The target is a CRM domain-containing protein from Bacillales.

Target sequence: MLTATQKRFLRKEAHNIQPIFQVGKGSVSPNLIIQVKEALEARELIKISILQNCEEDKQTVAEKISSRTGADIVQVIGRTIILYKTSVNKQQIKLP

Starting binder sequence: GPSENLSPETRELQRELMRRAIRRARRLIRRGRIREARAIAEDLRENYGAQFEELVREEGFDLALLDQ

Co-folded model of the target and the binder:
């Protein structure tokens, strides 16, 4: 979906973004999915941290969130997931 | 935690998302779907910690309703 150029651009844009959510023992819950969708609509590009008490693999967590929200995975690095989804009502990021 | 150093804009977004989730939990309680409402509250506590407890007081959300 995203091109390599677009992912590179988004990784740069996300460098200084603070995580807005934490994934812990509950892992990927239905409420987390709703909140992620709402945050993506507001900001298009977000960062999620994975707490040490989350026993699911970070790639699996990222894929579950991506599939259930429709977001693109920009990067999974360390204990951080970066997601992108264009806003329906408030487009802010112009992709190259 | 990461919420301590968040920008004011990010903290306000978190509070708005939390407020929407509390409204969802209230609707579930009104419909007798207590386990689902409890799951939302547990998720909010894990994700937001002290911010959740603060907002619960401000919104007047009675956590005891989740024990029914």
């Amino acid at each position: 979906m995203l091109t390599a150029t677009q992912k590179r651009f988004l990784r740069k844009e996300a460098h200084n973004i603070q995580p807005i959510f934490q994934v812990g023992k509950g892992s990927v819950s239905p409420n987390l999915i709703i909140q992620v969708k709402e945050a993506l609509e507001a900001r298009e590009l977000i960062k999620i941290s994975i707490l040490q008490n989350c026993e699911e693999d970070k790639q699996t967590v990222a894929e579950k969130i991506s599939s259930r929200t429709g977001a693109d995975i920009v990067q999974v690095i360390g204990r951080t997931i970066i997601l992108y989804k264009t806003s329906v009502n408030k487009q802010q990021i112009k992709l190259p | 935690g990461p919420s301590e150093n968040l920008s004011p804009e990010t903290r306000e977004l978190q509070r708005e998302l939390m407020r929407r989730a509390i409204r969802r939990a209230r609707r579930l309680i009104r419909r007798g779907r207590i386990r689902e409402a409890r799951a939302i509250a547990e998720d909010l506590r894990e994700n937001y910690g002290a911010q959740f407890e603060e907002l619960v007081r401000e919104e007047g959300f009675d956590l005891a309703l989740l024990d029914q």

All structures and outcomes here are computed predictions of the binding interface, not measurements.

Q: The first trial puts valine in place of both Leu17 and Ile40 in the starting binder, our initial template. Is this predicted to help, hurt or be neutral?

A: It hurts greatly. Binder Leu17 rests against target Phe21 and Glu38, with a backbone hydrogen bond to Gln35. Val17 contacts Phe21, Gln35 and Ala39 but loses that bond, while Val40 only grazes target Asn31. Shorter side chains may fit less snugly, though neither can be blamed alone. The template stays.

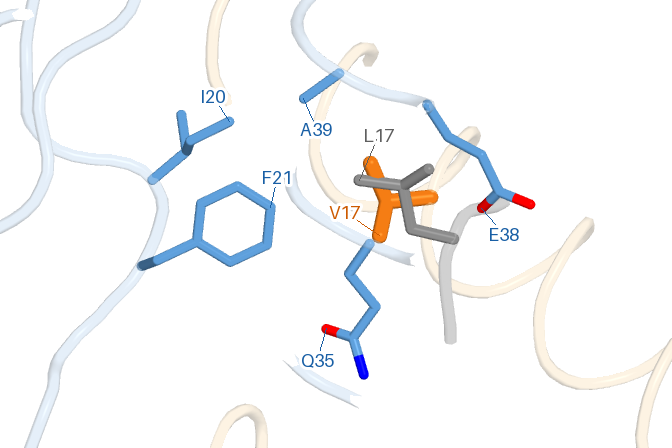
Valine in place of Leu17 near target Phe21, Gln35 and Glu38, with the old side chain gray, the new one orange and target residues blue. Here and below, any dashes link polar atoms that lie close in one sampled model; the text follows the consensus of the predictions, so the two can differ.

Q: Do aspartate in place of Glu9 and leucine in place of Tyr48 leave predicted binding unchanged?

A: No, it goes up. Binder residue 9 loses a backbone hydrogen bond to target Arg43. Residue 48 trades its contact and hydrogen bond with target Gln35 for contact with Phe21, a natural partner for nonpolar leucine. Binder Glu46 also gains hydrogen bonds to Gln22 and Gly24. Both substitutions enter the template.

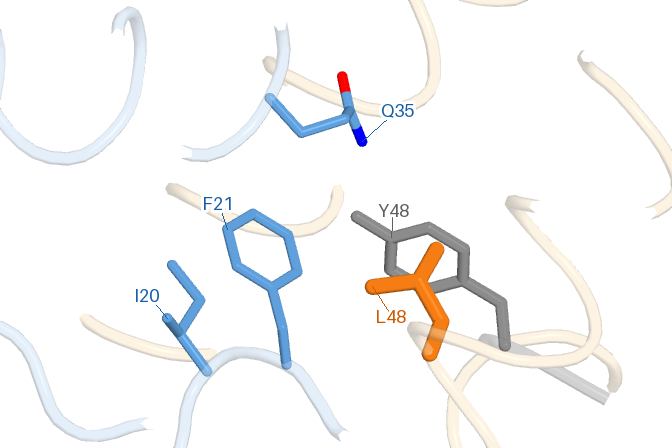
Leucine in place of Tyr48, with target Phe21 and Gln35.

Q: Relative to the template, would methionine in place of Arg24 be expected to raise or lower binding?

A: Lower it, most likely. Binder Arg24 lies against target Ile34 and forms a salt bridge with Glu38, whereas methionine finds no lasting partner. Arginine's long, charge-tipped chain seems to suit this mixed nonpolar and polar patch, and the template retains it.

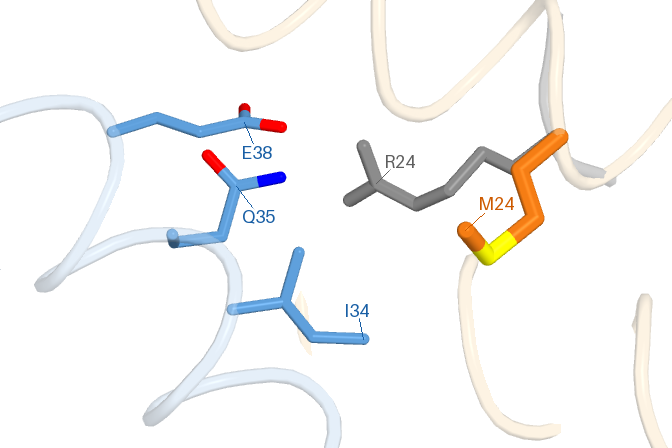
Methionine in place of Arg24, with target Ile34 and Glu38.

Q: Are tyrosine in place of Leu13 and glutamine in place of Leu17 likely to make the binder stickier?

A: No, likely far less sticky, and the complex can no longer be modelled reliably. In the template, Leu13 meets target Ile20, Ala39, Ala42 and Arg43, while Leu17 meets Phe21, Glu38 and Ala39. Added bulk, added polarity or both may spoil this largely hydrophobic fit. Both leucines stay.

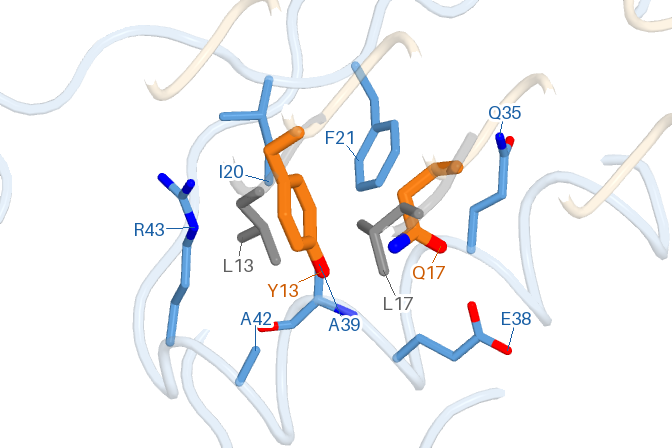
Tyrosine in place of Leu13 and glutamine in place of Leu17, with target Ile20, Phe21, Ala39 and Ala42.

Q: True or false: tyrosine in place of Leu48 would boost predicted affinity.

A: False; it goes down. Tyrosine touches target Phe21 and recovers its hydrogen bond to Gln35, but other contacts disappear: binder Leu13 with Ala39, Glu46 with the Gly24 backbone, and Asn47 with Leu32. The larger ring may unsettle its neighbours, which suggests that Leu48 contributed to the second trial's gain. Leucine remains.

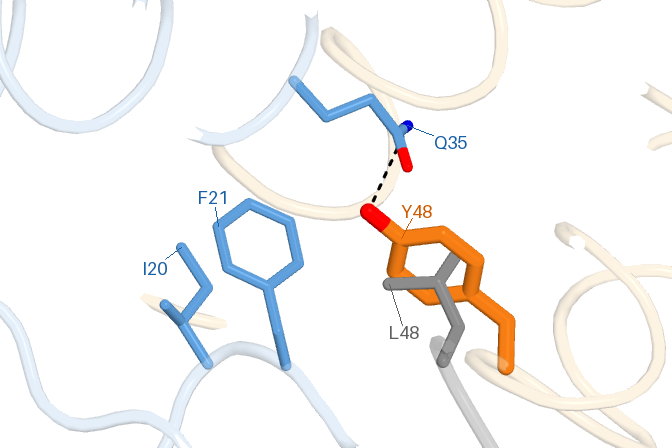
Tyrosine in place of Leu48, with target Phe21 and Gln35.

Q: Would serine in place of Asp43 hurt the binder's modelled grip?

A: No, it should hold steady. Binder Asp43 hydrogen-bonds to target Ser29 and Asn31. Serine loses those bonds but still touches Asn31, which gains a backbone hydrogen bond from binder Ala39. The aspartate's bonds appear dispensable or replaceable. With no gain, the template is unchanged.

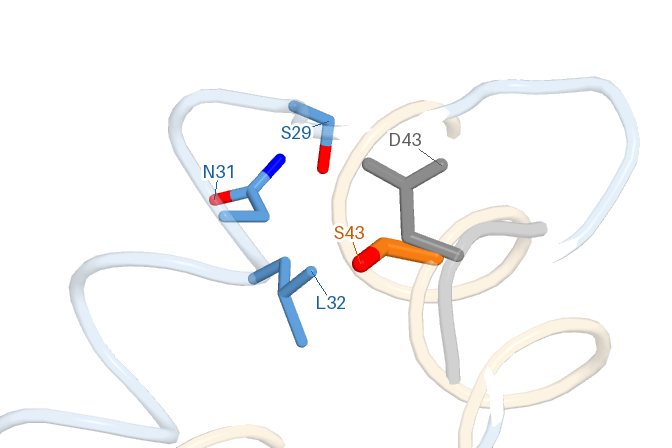
Serine in place of Asp43, with target Ser29 and Asn31.

Q: Rate the predicted effect of phenylalanine in place of Ser3 with tyrosine in place of Leu48: helps, hurts or neutral?

A: Neutral. Binder Ser3, in the opening loop, has no stable partner, but phenylalanine spreads across target Pro19, Ile20, Phe21 and Gln22. Tyr48 again touches Phe21 and bonds to Gln35. Since Tyr48 alone is unfavorable, the new ring at position 3 probably offsets its cost. Neither is adopted.

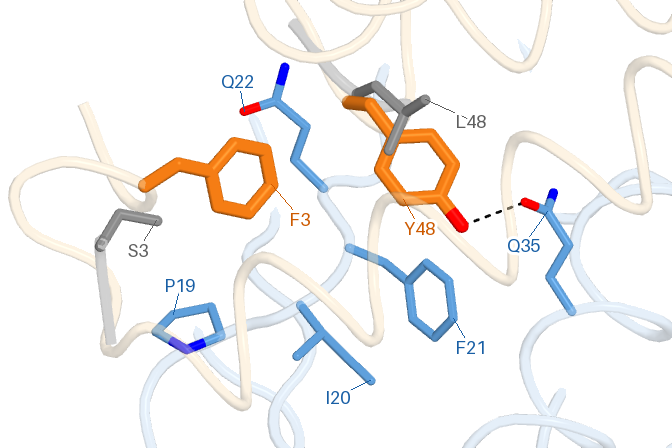
Phenylalanine in place of Ser3 and tyrosine in place of Leu48, with target Pro19 to Gln22 and Gln35, and the old binder overlaid on the new pose.

Q: Do glycine in place of Glu46 and valine in place of Leu48 leave predicted binding unchanged?

A: No, it falls sharply. Binder Glu46 hydrogen-bonds to the target backbone at Gly24, Lys25 and Gly26; glycine keeps only a backbone bond to Gln22. Valine scarcely reaches target Phe21. Lost hydrophobic contact and glycine's tendency to loosen helices could each matter, but this trial cannot separate them. Both are dropped.

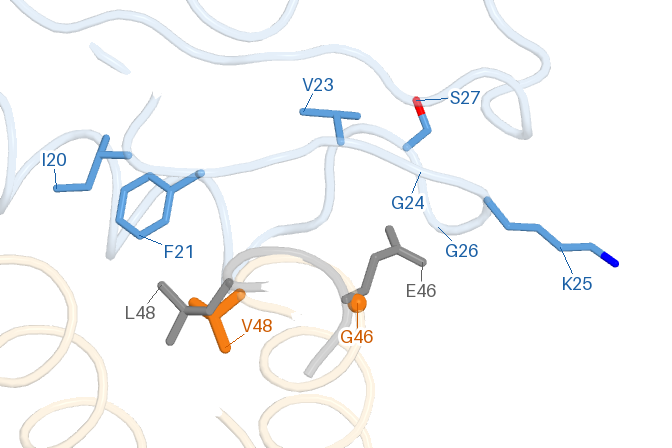
Glycine in place of Glu46 and valine in place of Leu48, with target Phe21 and Gly24 to Gly26.

Q: Would tyrosine in place of Asp9 and asparagine in place of Glu46 be expected to raise or lower binding?

A: Lower it, most likely by a lot. Tyr9 leans on target Arg43, which Asp9 only brushes, but Asn46 gives up the hydrogen bonds to the target loop and merely grazes Lys25. The binder shifts, and its Asn47 loses its bonds to target Gln22. Either substitution could drive this displacement, and neither is kept.

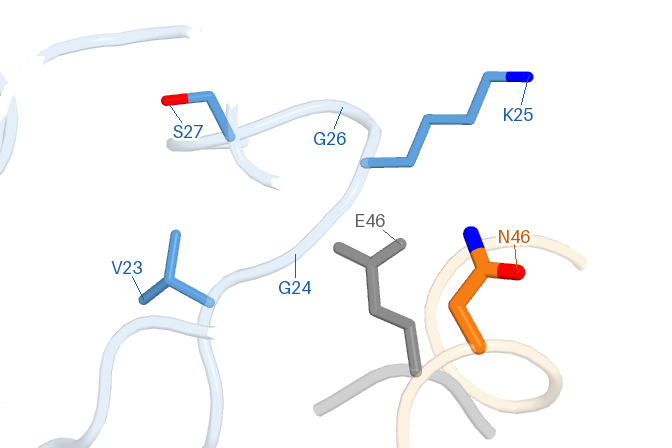
Asparagine in place of Glu46, with target Val23 to Ser27.

Q: Is aspartate in place of Gln14 likely to make the binder stickier?

A: No, likely less sticky. Binder Gln14 hydrogen-bonds to the backbone of target Ile20. Aspartate instead forms a salt bridge with Arg43, and the binder moves, taking Leu13 off target Ile20 and Leu17 off Phe21. The charge pair seems a poor trade for that packing, so Gln14 stays.

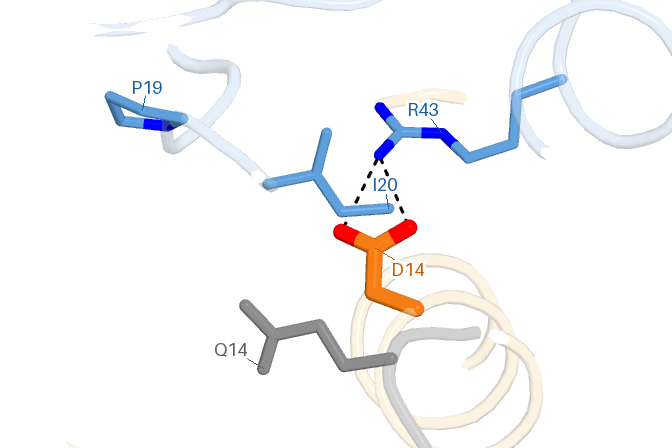
Aspartate in place of Gln14, with target Ile20 and Arg43.

Q: True or false: valine in place of Thr10 would boost predicted affinity.

A: False; it stays about level. Binder Thr10 touches target Ile20 and hydrogen-bonds to Arg43. Valine, similar in shape but without a hydroxyl, nestles against Gln18 and Ile20, while the binder's opening loop gains backbone bonds. The hydroxyl appears optional, though the template keeps it.

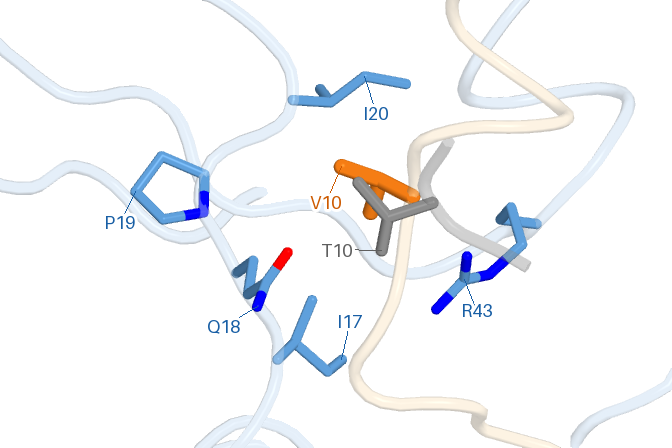
Valine in place of Thr10, with target Gln18, Ile20 and Arg43.

Q: Would glutamate in place of Leu44 hurt the binder's modelled grip?

A: Yes, it would weaken it. Binder Leu44 hardly meets target Gln35, whereas glutamate hydrogen-bonds to both Asn31 and Gln35. However, binder Glu46 loses its bond to target Gln22, and Asp43 its packing with Asn31. The new bonds may not repay the cost of partly burying a charge. Leu44 remains.

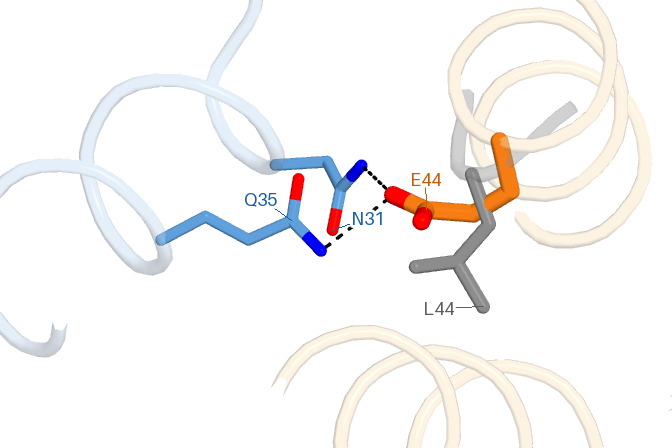
Glutamate in place of Leu44, with target Asn31 and Gln35.

Q: Rate the predicted effect of isoleucine in place of Arg20 with arginine in place of Leu44: helps, hurts or neutral?

A: It hurts greatly. Ile20 in the binder sits against target Glu38, which Arg20 only skims. Arg44 adds a hydrogen bond to target Gln35 and a salt bridge with Glu38, while binder Leu13 leaves Ala42 and Asn47 leaves Leu32. These contacts do not explain so large a drop. Charge at position 44 is again a suspect, though not isolated. The template stands.

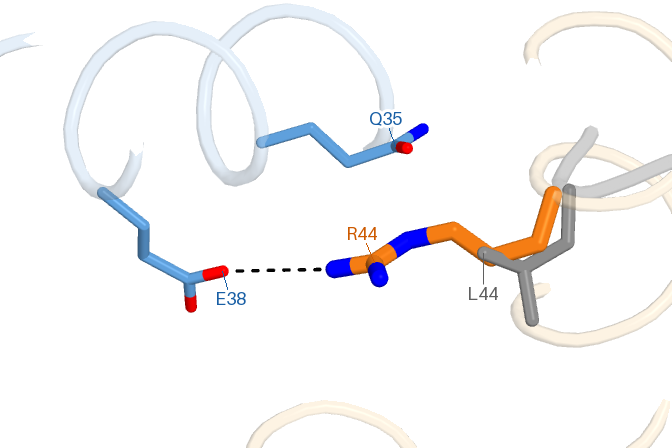
Arginine in place of Leu44, with target Gln35 and Glu38.

Q: Does phenylalanine in place of Arg20 leave predicted binding unchanged?

A: No, it goes up. Where the binder's arginine only skims target Glu38, the ring lies across Ile34, Gln35 and Glu38, plausibly burying more of that helix. Binder Asp9 and Glu16 gain salt bridges with target Arg43, although Arg24 loses its own with Glu38. Phe20 joins the template.

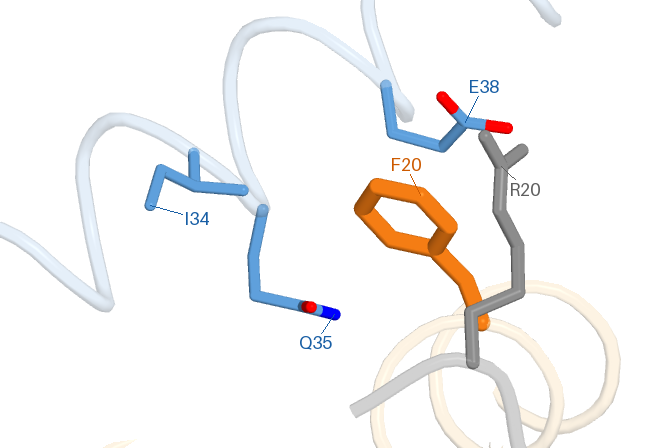
Phenylalanine in place of Arg20, with target Ile34, Gln35 and Glu38.

Q: Would aspartate in place of Glu12 be expected to raise or lower binding?

A: Neither; it would likely stay the same. Both acidic binder residues make only glancing contact with target Arg43, so side-chain length seems to matter little here. Glu12 is retained.

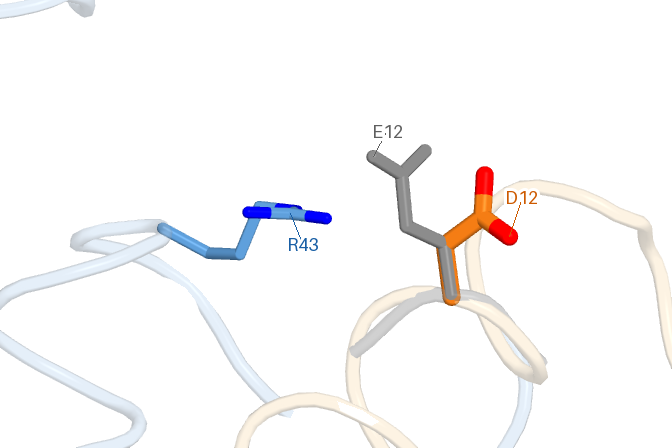
Aspartate in place of Glu12, with target Arg43.

Q: Are methionine in place of Leu6 and alanine in place of Phe20 likely to make the binder stickier?

A: No, likely less sticky. Methionine touches target Gln18 as leucine does, but alanine leaves Ile34 and Gln35 and scarcely reaches Glu38. Binder Arg24 regains its salt bridge with Glu38. Losing the ring is the likelier cause, though the substitutions come together. Neither is carried forward.

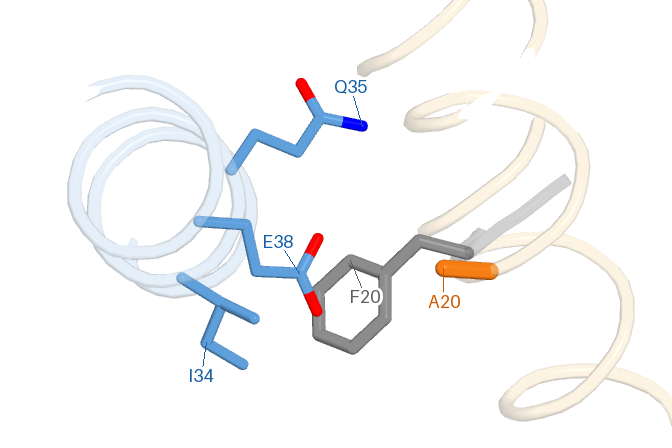
Alanine in place of Phe20, with target Ile34, Gln35 and Glu38.

Q: True or false: lysine in place of Ala39 with threonine in place of Glu46 would boost predicted affinity.

A: False; it stays about level. Binder residue 39 loses its backbone bond to target Asn31. Threonine keeps the backbone bond to target Gln22 but none to Gly24, Lys25 or Gly26. Those loop bonds thus appear nonessential, and their loss alone may not explain the earlier drops involving position 46. The template is unchanged.

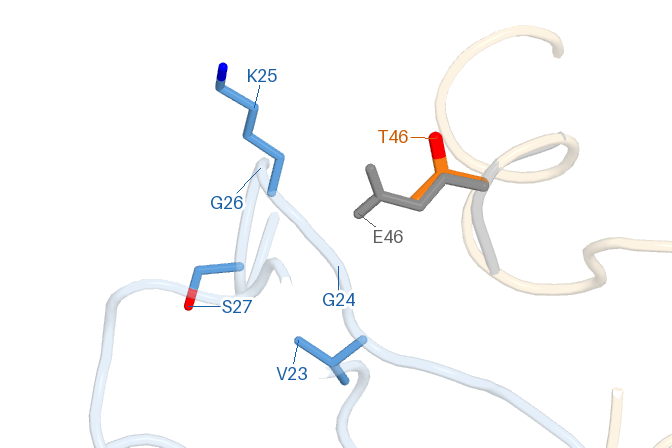
Threonine in place of Glu46, with target Gly24, Lys25 and Gly26.

Q: Would glutamate in place of Asp9 and lysine in place of Glu16 hurt the binder's modelled grip?

A: Yes, they would weaken it. Both binder positions lose their salt bridges with target Arg43: Glu9 makes a backbone hydrogen bond instead, and Lys16 just brushes Ala42. Binder Phe20 also slips off target Ile34 and Gln35. A positive charge near Arg43 may be unwelcome, but the two effects are not separated. Both substitutions are dropped.

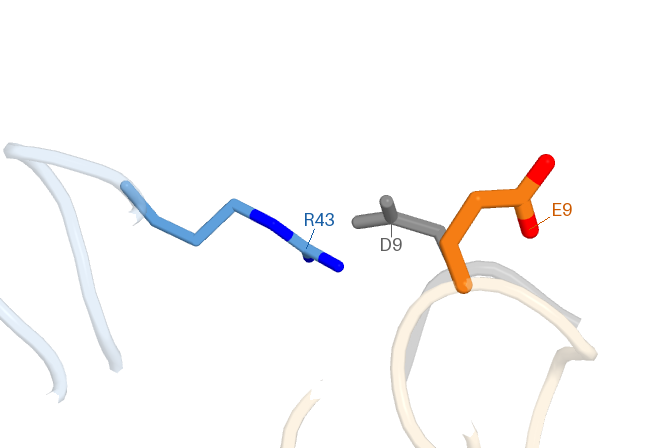
Glutamate in place of Asp9, with target Arg43.

The best design overall has aspartate in place of Glu9, phenylalanine in place of Arg20 and leucine in place of Tyr48. It is predicted to bind better than the starting binder, with a confidently modelled interface.

Final binder sequence: GPSENLSPDTRELQRELMRFAIRRARRLIRRGRIREARAIAEDLRENLGAQFEELVREEGFDLALLDQ

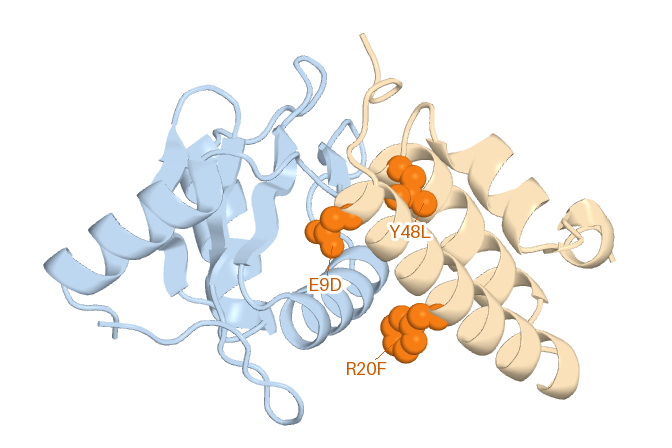
The whole final complex, with the target pale blue, the binder pale orange and side chains that differ from the start as orange spheres.

Against this target, the predictions favor a hydrophobic centre: leucines at binder positions 13, 17 and 48 covering target Ile20 and Phe21, and an aromatic ring at position 20 across Ile34, Gln35 and Glu38. Around it, they favor glutamine at binder position 14 for the target's Ile20 backbone, arginine at 24 beside target Ile34, leucine at 44 and, less certainly, acidic residues at 9 and 16 facing target Arg43. Binder positions 10, 12 and 43 tolerate the modest changes tried, and 46 accepts threonine alongside Lys39.

The predictions argue against charge at binder position 44, aspartate at 14, methionine at 24 and, by itself, tyrosine at 48. Paired substitutions also counsel against shrinking the central hydrophobic residues or making them polar, and against glycine or asparagine at 46. An extra hydrogen bond or salt bridge tends not to improve predicted binding when it disturbs the surrounding packing.